A glutamate near the end of a short helix stood out at one edge of the binding site on the target, a YCII-related domain-containing protein from Bacillota. Beside it lay a mostly helical surface of prolines, alanines and a tyrosine, bordered by further charged side chains.

The target sequence, which may be a single domain of the protein: MLYVAFLPIVNQELNAQVRPAHLSYINDLYKQGKVVMAGPFTDKLGGLVIYKADSLEEARKLAEADPVVVEGARTLELREWSPLEFPLS

The starting design, a minibinder of 88 residues: SLEAIAAEMRELTAAVYRVVAARLIRYLFLLESGSASPEEIERAKRRAERARGRFVRSLDILARLARSGGPGAEELLAEMRAVKAANP

The two are predicted to dock like this:
């Protein structure tokens, strides 16, 4: 299943410090097939990470171990997501 | 160069955090497994906390490099290498 992690920034200075570790963490998970895609919002107030996991609890462990969440630079909202397959007919 | 030093420091900081991630995920797994002893859970928690402490030191080193703008960068790189080399 897919799980969307919404990651609004609540401490800009700390986020800048942690960002290299965050990118490395996400990239490592992408190589493992555990992250499908990720990126910042263009307003620069946060970003999204899309996890692939067998359960919400597995996705939550991965998302909670993101260094921006561990260090408190961003908050985490995690939701299961069922993308549509196009075309819809 | 300063760019090369900064790039190496970011790579070292990322490597320090890989230990934190592994230790934290194990701790979270043990909390939910229902089969781990309180002693196993506490040990996993302490290992994750110590690893995070090293990561926090690495963030401080990166912040100090940013504030200096270049002077002392080789010394800061040596500090970072030592943080990465230390057993978590």
């Amino acid at each position: 299943m897919l799980y969307v992690a919404f990651l609004p920034i609540v401490n800009q200075e700390l986020n800048a410090q942690v960002r290299p570790a965050h990118l490395s963490y996400i990239n490592d998970l992408y190589k493992q097939g555990k992250v499908v895609m990720a990126g910042p919002f263009t307003d620069k107030l946060g970003g999204l990470v899309i996890y692939k996991a067998d359960s919400l609890e597995e996705a939550r462990k991965l998302a909670e171990a993101d260094p921006v969440v561990v260090e408190g630079a961003r908050t985490l909202e995690l939701r299961e997501w069922s993308p549509l397959e196009f075309p819809l007919s | 160069s300063l760019e090369a030093i900064a790039a190496e420091m970011r790579e070292l900081t990322a490597a320090v955090y890989r230990v934190v991630a592994a230790r934290l995920i194990r701790y979270l797994f043990l909390l939910e497994s229902g089969s781990a002893s309180p002693e196993e859970i506490e040990r996993a928690k302490r290992r994750a906390e110590r690893a995070r402490g090293r990561f926090v030191r690495s963030l401080d080193i990166l912040a100090r490099l940013a504030r200096s703008g270049g002077p002392g960068a080789e010394e800061l790189l040596a500090e970072m290498r030592a943080v990465k080399a230390a057993n978590p």

All structures and outcomes here were predicted by a model rather than measured, and real binding may differ.

The binder met the target with two helices. On its first helix, R10 rested on target P20, while Y17 lay against target P67 and hydrogen bonded to the backbone of target A65. Binder R18 reached target S24 and D28. Further along, binder A21 sat on target Y25, binder L24 and I25 covered target A65, and binder L28 and E32 met target K61. On the second helix, R52 paired with the glutamate, target E71. Binder F55 lay across target A21, P67 and E71, and binder L59 leaned on target Q17 and V18.

Each candidate carried substitutions in the binder and was compared with the current lead, the best design up to that point.

The first candidate combined Y17->S with R52->L and was expected to hurt greatly. Serine is too short to replace the tyrosine ring on target P67 or readily reach the A65 backbone, and leucine cannot form arginine's salt bridge to target E71. The model found no reliable placement for this binder, and the damage could not be divided between the substitutions.

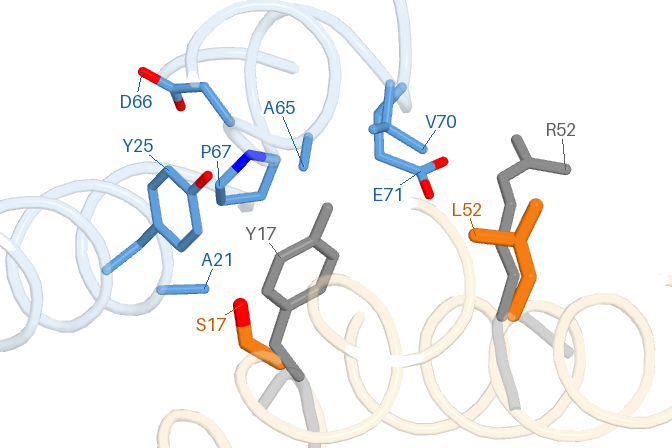
Y17->S and R52->L laid onto the earlier design's pose near target A65, P67 and E71, with old side chains in gray, new ones in orange and target residues in blue. These views use one predicted model apiece and draw its polar contacts as dashes; the text goes by what most predictions agree on, which may be fewer bonds.

L62->Q was expected to hurt. The leucine, on the second helix, had only grazed target Q17, yet with glutamine there the binding arrangement became uncertain. So faint a contact did not explain the result.

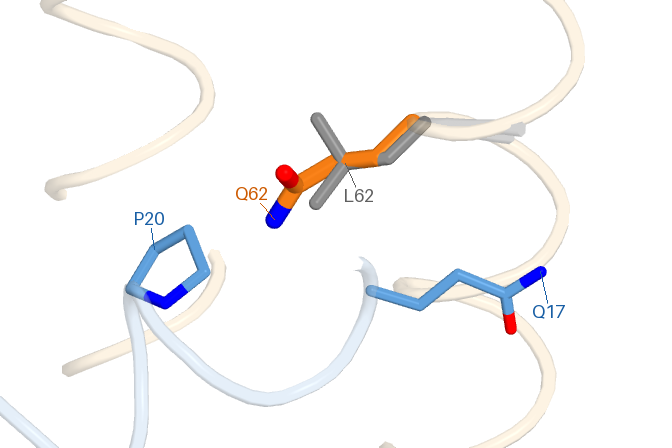
L62->Q beside target Q17 and P20.

With R18->N, the expected harm was large. The arginine had extended from the first helix to hydrogen bond with target S24 and form a salt bridge with target D28. Asparagine is much shorter and uncharged, so it probably could not do both jobs, although no dependable structure emerged to confirm this.

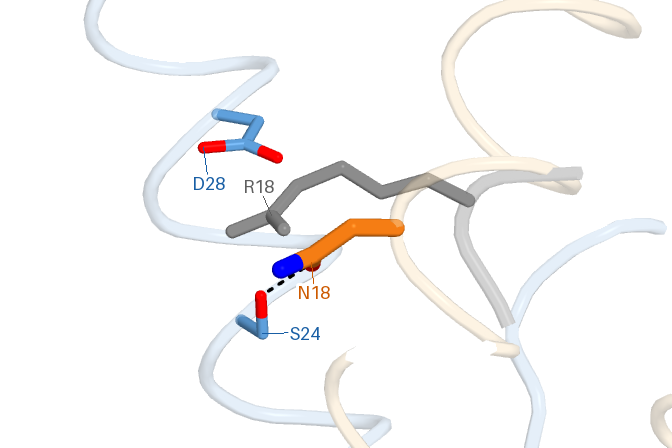
R18->N with target S24 and D28.

Pairing A14->N with R52->N was expected to hurt severely. Binder A14, on the first helix, had scarcely reached target S24, whereas R52 had supplied a positive partner for target E71. The complex could no longer be modelled with confidence. Loss of the salt bridge was a plausible cause, but this candidate alone could not establish it.

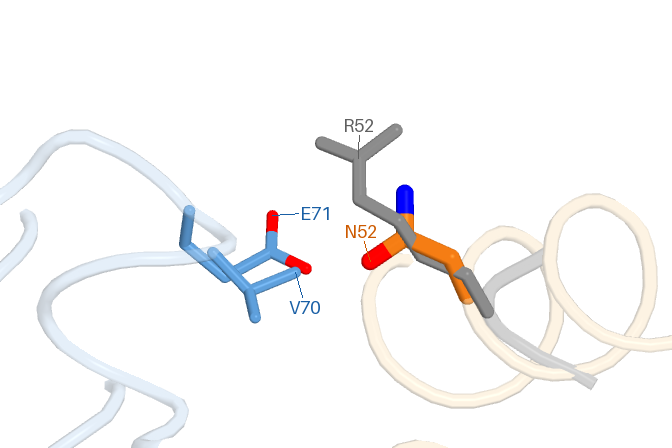
R52->N laid onto the earlier design's pose, next to target V70 and E71.

R52->Q, made alone, was expected to hurt a great deal. Glutamine keeps some of arginine's length and can donate hydrogen bonds, but it offers no charge to target E71, and the binder had no settled position in the prediction. Changing this one residue was therefore enough for a large setback, which suggested that a merely polar side chain was a poor replacement for the ion pair.

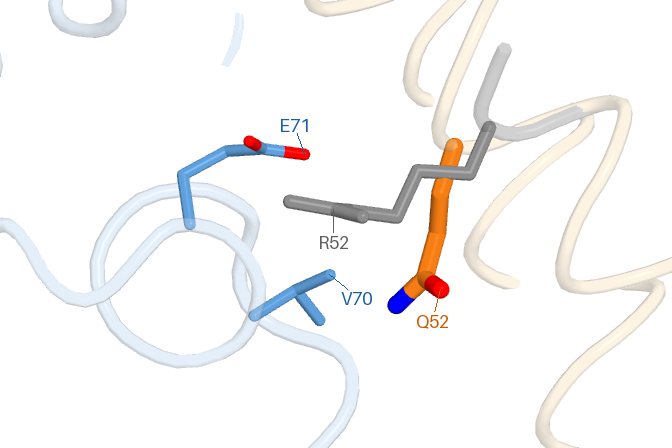
R52->Q superimposed on the earlier design's pose, with target V70 and E71.

The substitution V56->R was expected to help. One turn along the second helix from R52, the valine had made only glancing contact with target E71. Arginine reached that carboxylate and formed a salt bridge. Meanwhile R52 kept its own bridge, settled against target V70 and gained a hydrogen bond to the V70 backbone. The benefit probably came from both the added charge pairing and the better seating of R52. This candidate became the current lead, and R56 was carried forward.

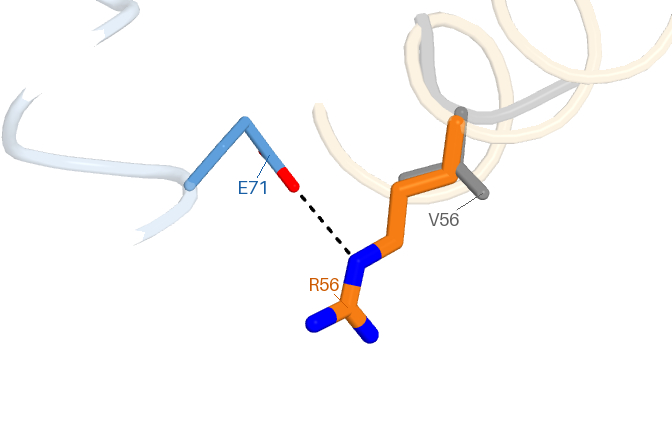
V56->R next to target E71.

R52->K together with F55->Q was expected to hurt badly. Lysine preserves the positive charge but lacks the branched guanidinium group, which may have let R52 engage target E71 and the V70 backbone at once. Glutamine put a polar amide where the phenylalanine ring had covered target A21, P67 and E71. No trustworthy arrangement was predicted, and because the substitutions came together, it remained open whether lysine alone would have served.

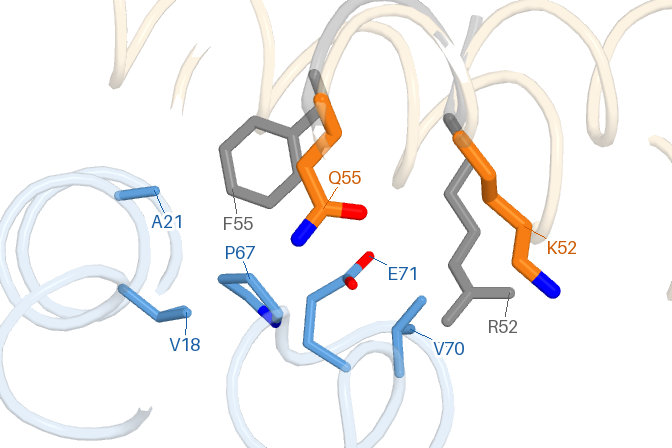
F55->Q and R52->K laid onto the earlier design's pose, among target A21, P67, V70 and E71.

The charge reversal R18->E was expected to hurt. Arginine's hydrogen bond to target S24 and salt bridge to target D28 gave way to a glutamate that just brushed S24. Elsewhere, binder E32 stopped resting on target E57. Both replacements at position 18 were consistent with a preference for a long, positive side chain near D28. The penalty here was smaller than with asparagine, but the two were made in different leads, so they did not rank glutamate against asparagine directly.

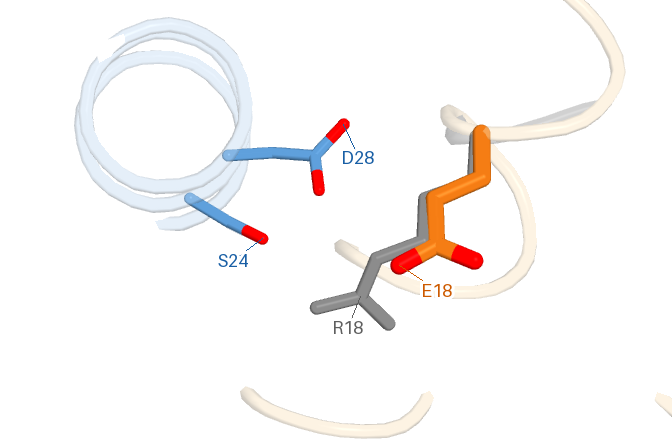
R18->E facing target S24 and D28.

A candidate carrying Y17->W and E32->Y was expected to hurt substantially. In the current lead, Y17 lay against target A21 and P67 and hydrogen bonded to the A65 backbone. Tryptophan is bulkier and holds its donor in a different place, so it may have fitted poorly. Tyrosine at binder position 32 removed a negative charge close to target E57, but also gave up the salt bridge to target K61. The model could not place this candidate reliably, and either substitution might have been responsible.

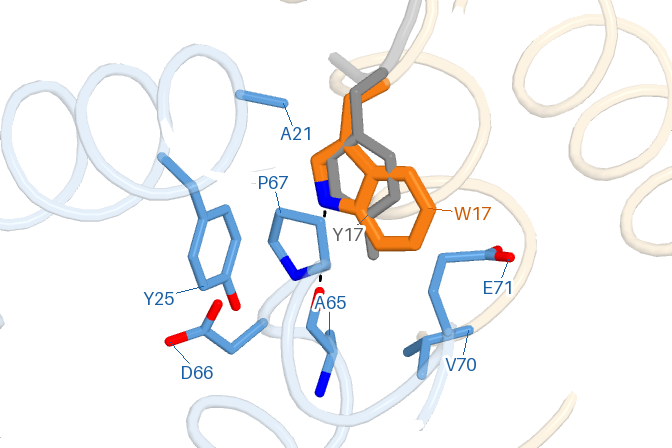
Y17->W amid target A21, Y25, A65 and P67.

F29->D was expected to make little difference. The phenylalanine, on the first helix, had been at the limit of contact with target K61, and aspartate formed a salt bridge to it. Binder E32 also lost its packing against target E57. Since E32 already paired with the lysine, another acid may have added little, especially as a surface ion pair must compete with water. The current lead kept F29.

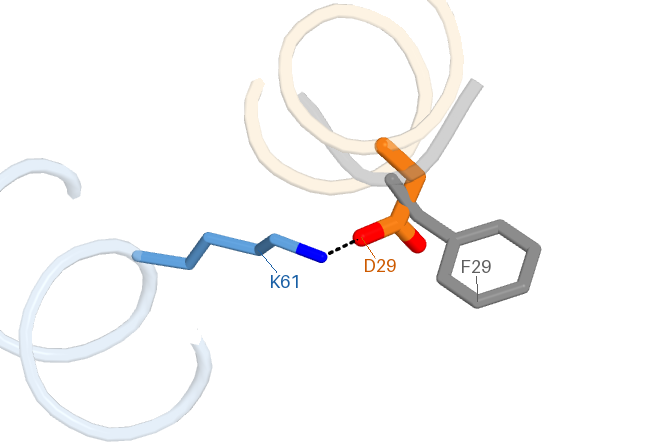
F29->D alongside target K61.

On its own, A14->N was expected to neither help nor hurt. Alanine had skimmed target P20, A21 and S24, while the larger asparagine sat firmly against S24. Binder L59 gained a backbone hydrogen bond with target Q17 but lost its packing on target V18. Binder Y17 also eased away from target A21, and binder E32 from target E57. Gains and losses may have cancelled, and the current lead was unchanged.

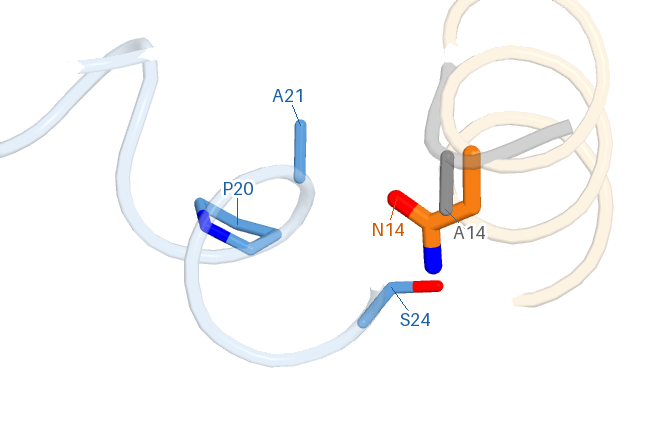
A14->N near target P20, A21 and S24.

Y17->A was expected to hurt sharply. A methyl group could neither span target A21 and P67 as the ring had nor supply the hydrogen bond to the A65 backbone, and the prediction gave no clear binding position. This single substitution showed how much the modelled interface depended on Y17, though it did not separate the value of the ring from that of the hydroxyl.

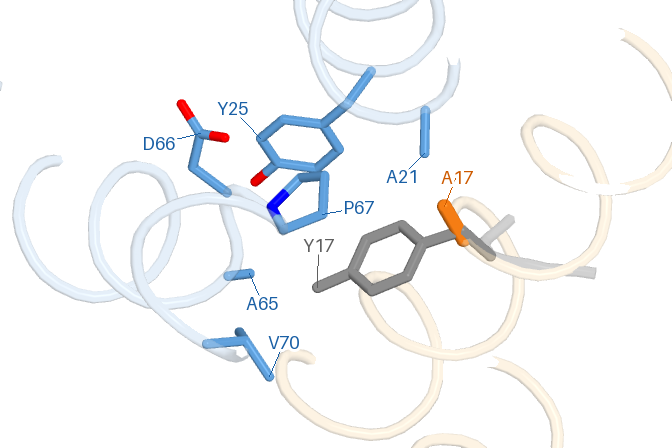
Y17->A overlaid on the earlier design's pose, with target A21, Y25, A65 and P67.

Heavy harm was expected from L28->D combined with F55->R. Binder L28 had lain against target K61, whose long hydrocarbon stem can suit a leucine, and F55 had covered target A21, P67 and E71. Each new residue was opposite in charge to a nearby target side chain, yet no convincing complex was obtained. Nonpolar packing probably mattered more than charge matching at one or both positions.

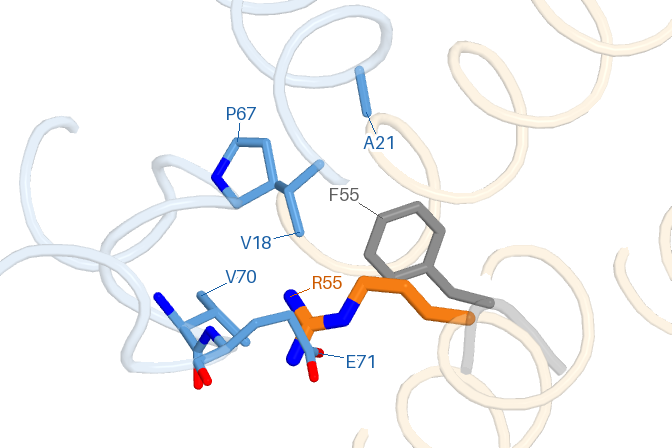
F55->R laid onto the earlier design's pose, close to target A21, P67 and E71.

A14->N and L62->Q, applied together, were expected to help. N14 again pressed against target S24, where alanine had hardly reached, while Q62 traded leucine's faint touch on target Q17 for no lasting target contact. Packing was lost between binder Y17 and target A21, and between binder L59 and target V18. These contacts did not account for the gain. A14->N alone had been neutral in the same lead, and L62->Q had been unfavorable in the starting design, so the effect of a substitution evidently depended on the surrounding sequence. Both were carried forward in the new current lead.

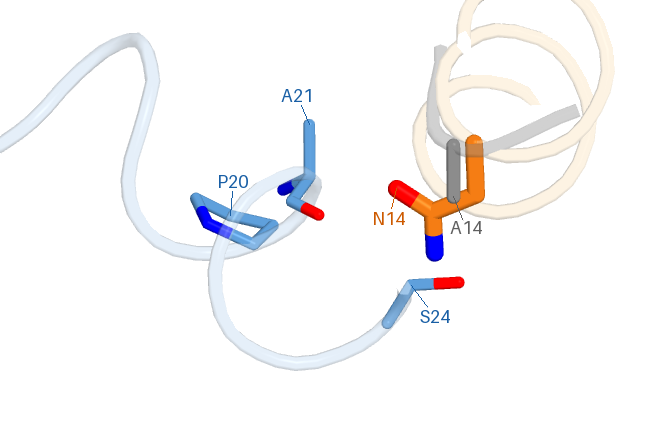
A14->N shown with target P20, A21 and S24.

R10->Q was expected to help. Arginine and glutamine both rested on target P20 from the early part of the first helix, so the contacts offered no clear reason. A shorter, neutral side chain may simply have suited a proline, which has no charge to pair with. Q10 joined the current lead.

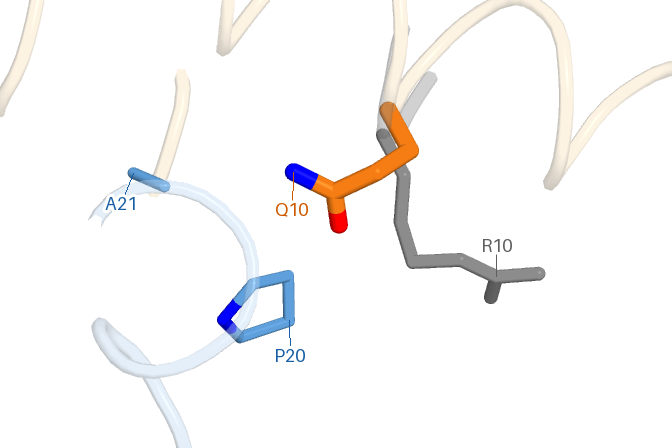
R10->Q by target P20 and A21.

No appreciable change was expected from Q10->V. The shorter valine only just reached target P20, where glutamine had made fuller contact. That two unlike neutral residues fared similarly suggested that the earlier gain owed more to removing arginine than to any special interaction of glutamine. The current lead retained Q10.

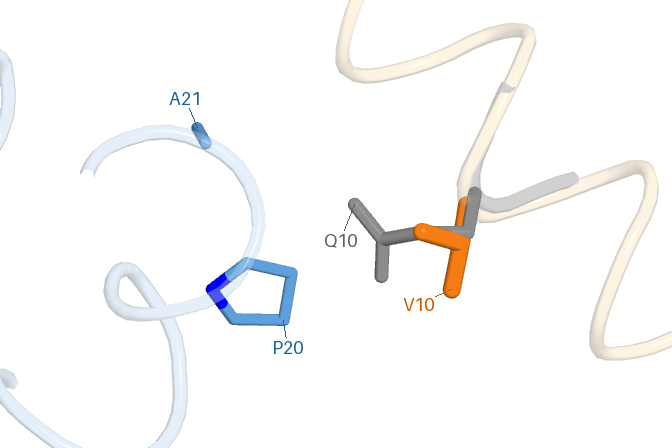
Q10->V beside target P20 and A21.

E32->D was expected to leave matters about where they stood. Aspartate preserved glutamate's salt bridge to target K61 and also lay against that lysine, while binder F29 lost the packing on K61 that it had by then acquired. Either acid appeared adequate at this position, and E32 stayed.

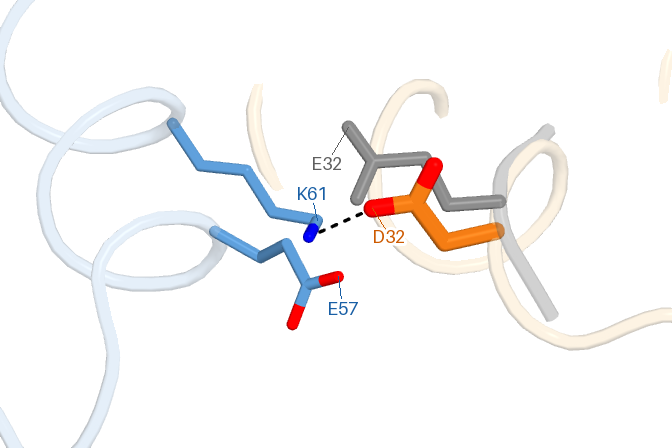
E32->D with target E57 and K61.

The best design overall carried R10->Q, A14->N, V56->R and L62->Q, which together were expected to help greatly relative to the start, and its interface was predicted with confidence.

Its sequence: SLEAIAAEMQELTNAVYRVVAARLIRYLFLLESGSASPEEIERAKRRAERARGRFRRSLDIQARLARSGGPGAEELLAEMRAVKAANP

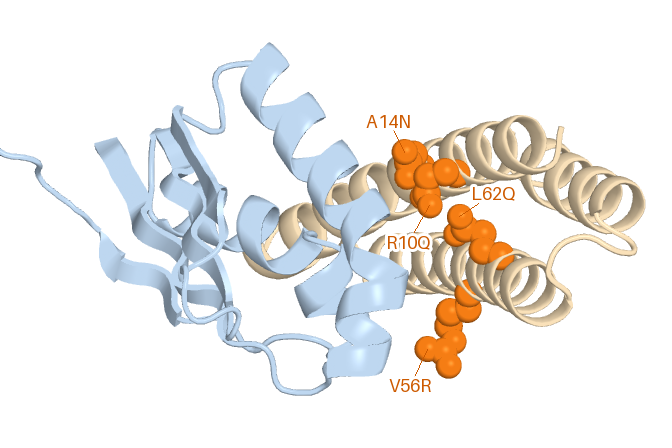
The whole final complex, with the target in pale blue, the binder in pale orange and the side chains that differ from the start as orange spheres.

Against this target, the predictions favored a nonpolar center flanked by arginines that reached acidic residues. Single substitutions gave the clearest evidence for three binder positions: tyrosine at 17, against target P67 and the A65 backbone; arginine at 18, for target S24 and D28; and arginine at 52, for target V70 and E71. A further arginine at 56, also paired with E71, improved the design. Binder F55 and L28 appeared worth keeping nonpolar, although they were changed only alongside other residues. Binder A21, L24, I25 and L59 supplied more packing but were never varied.

The edges allowed more choice. The predictions favored a neutral glutamine or valine at binder position 10, accepted either acid at 32 opposite target K61, and gave no reward for an extra acid at 29. N14 and Q62 were favored as a pair. The changes to avoid, by these predictions, were shrinking Y17, removing the positive charge of R18 or R52, and, less certainly, trading nonpolar packing at 28 or 55 for polar or charged side chains.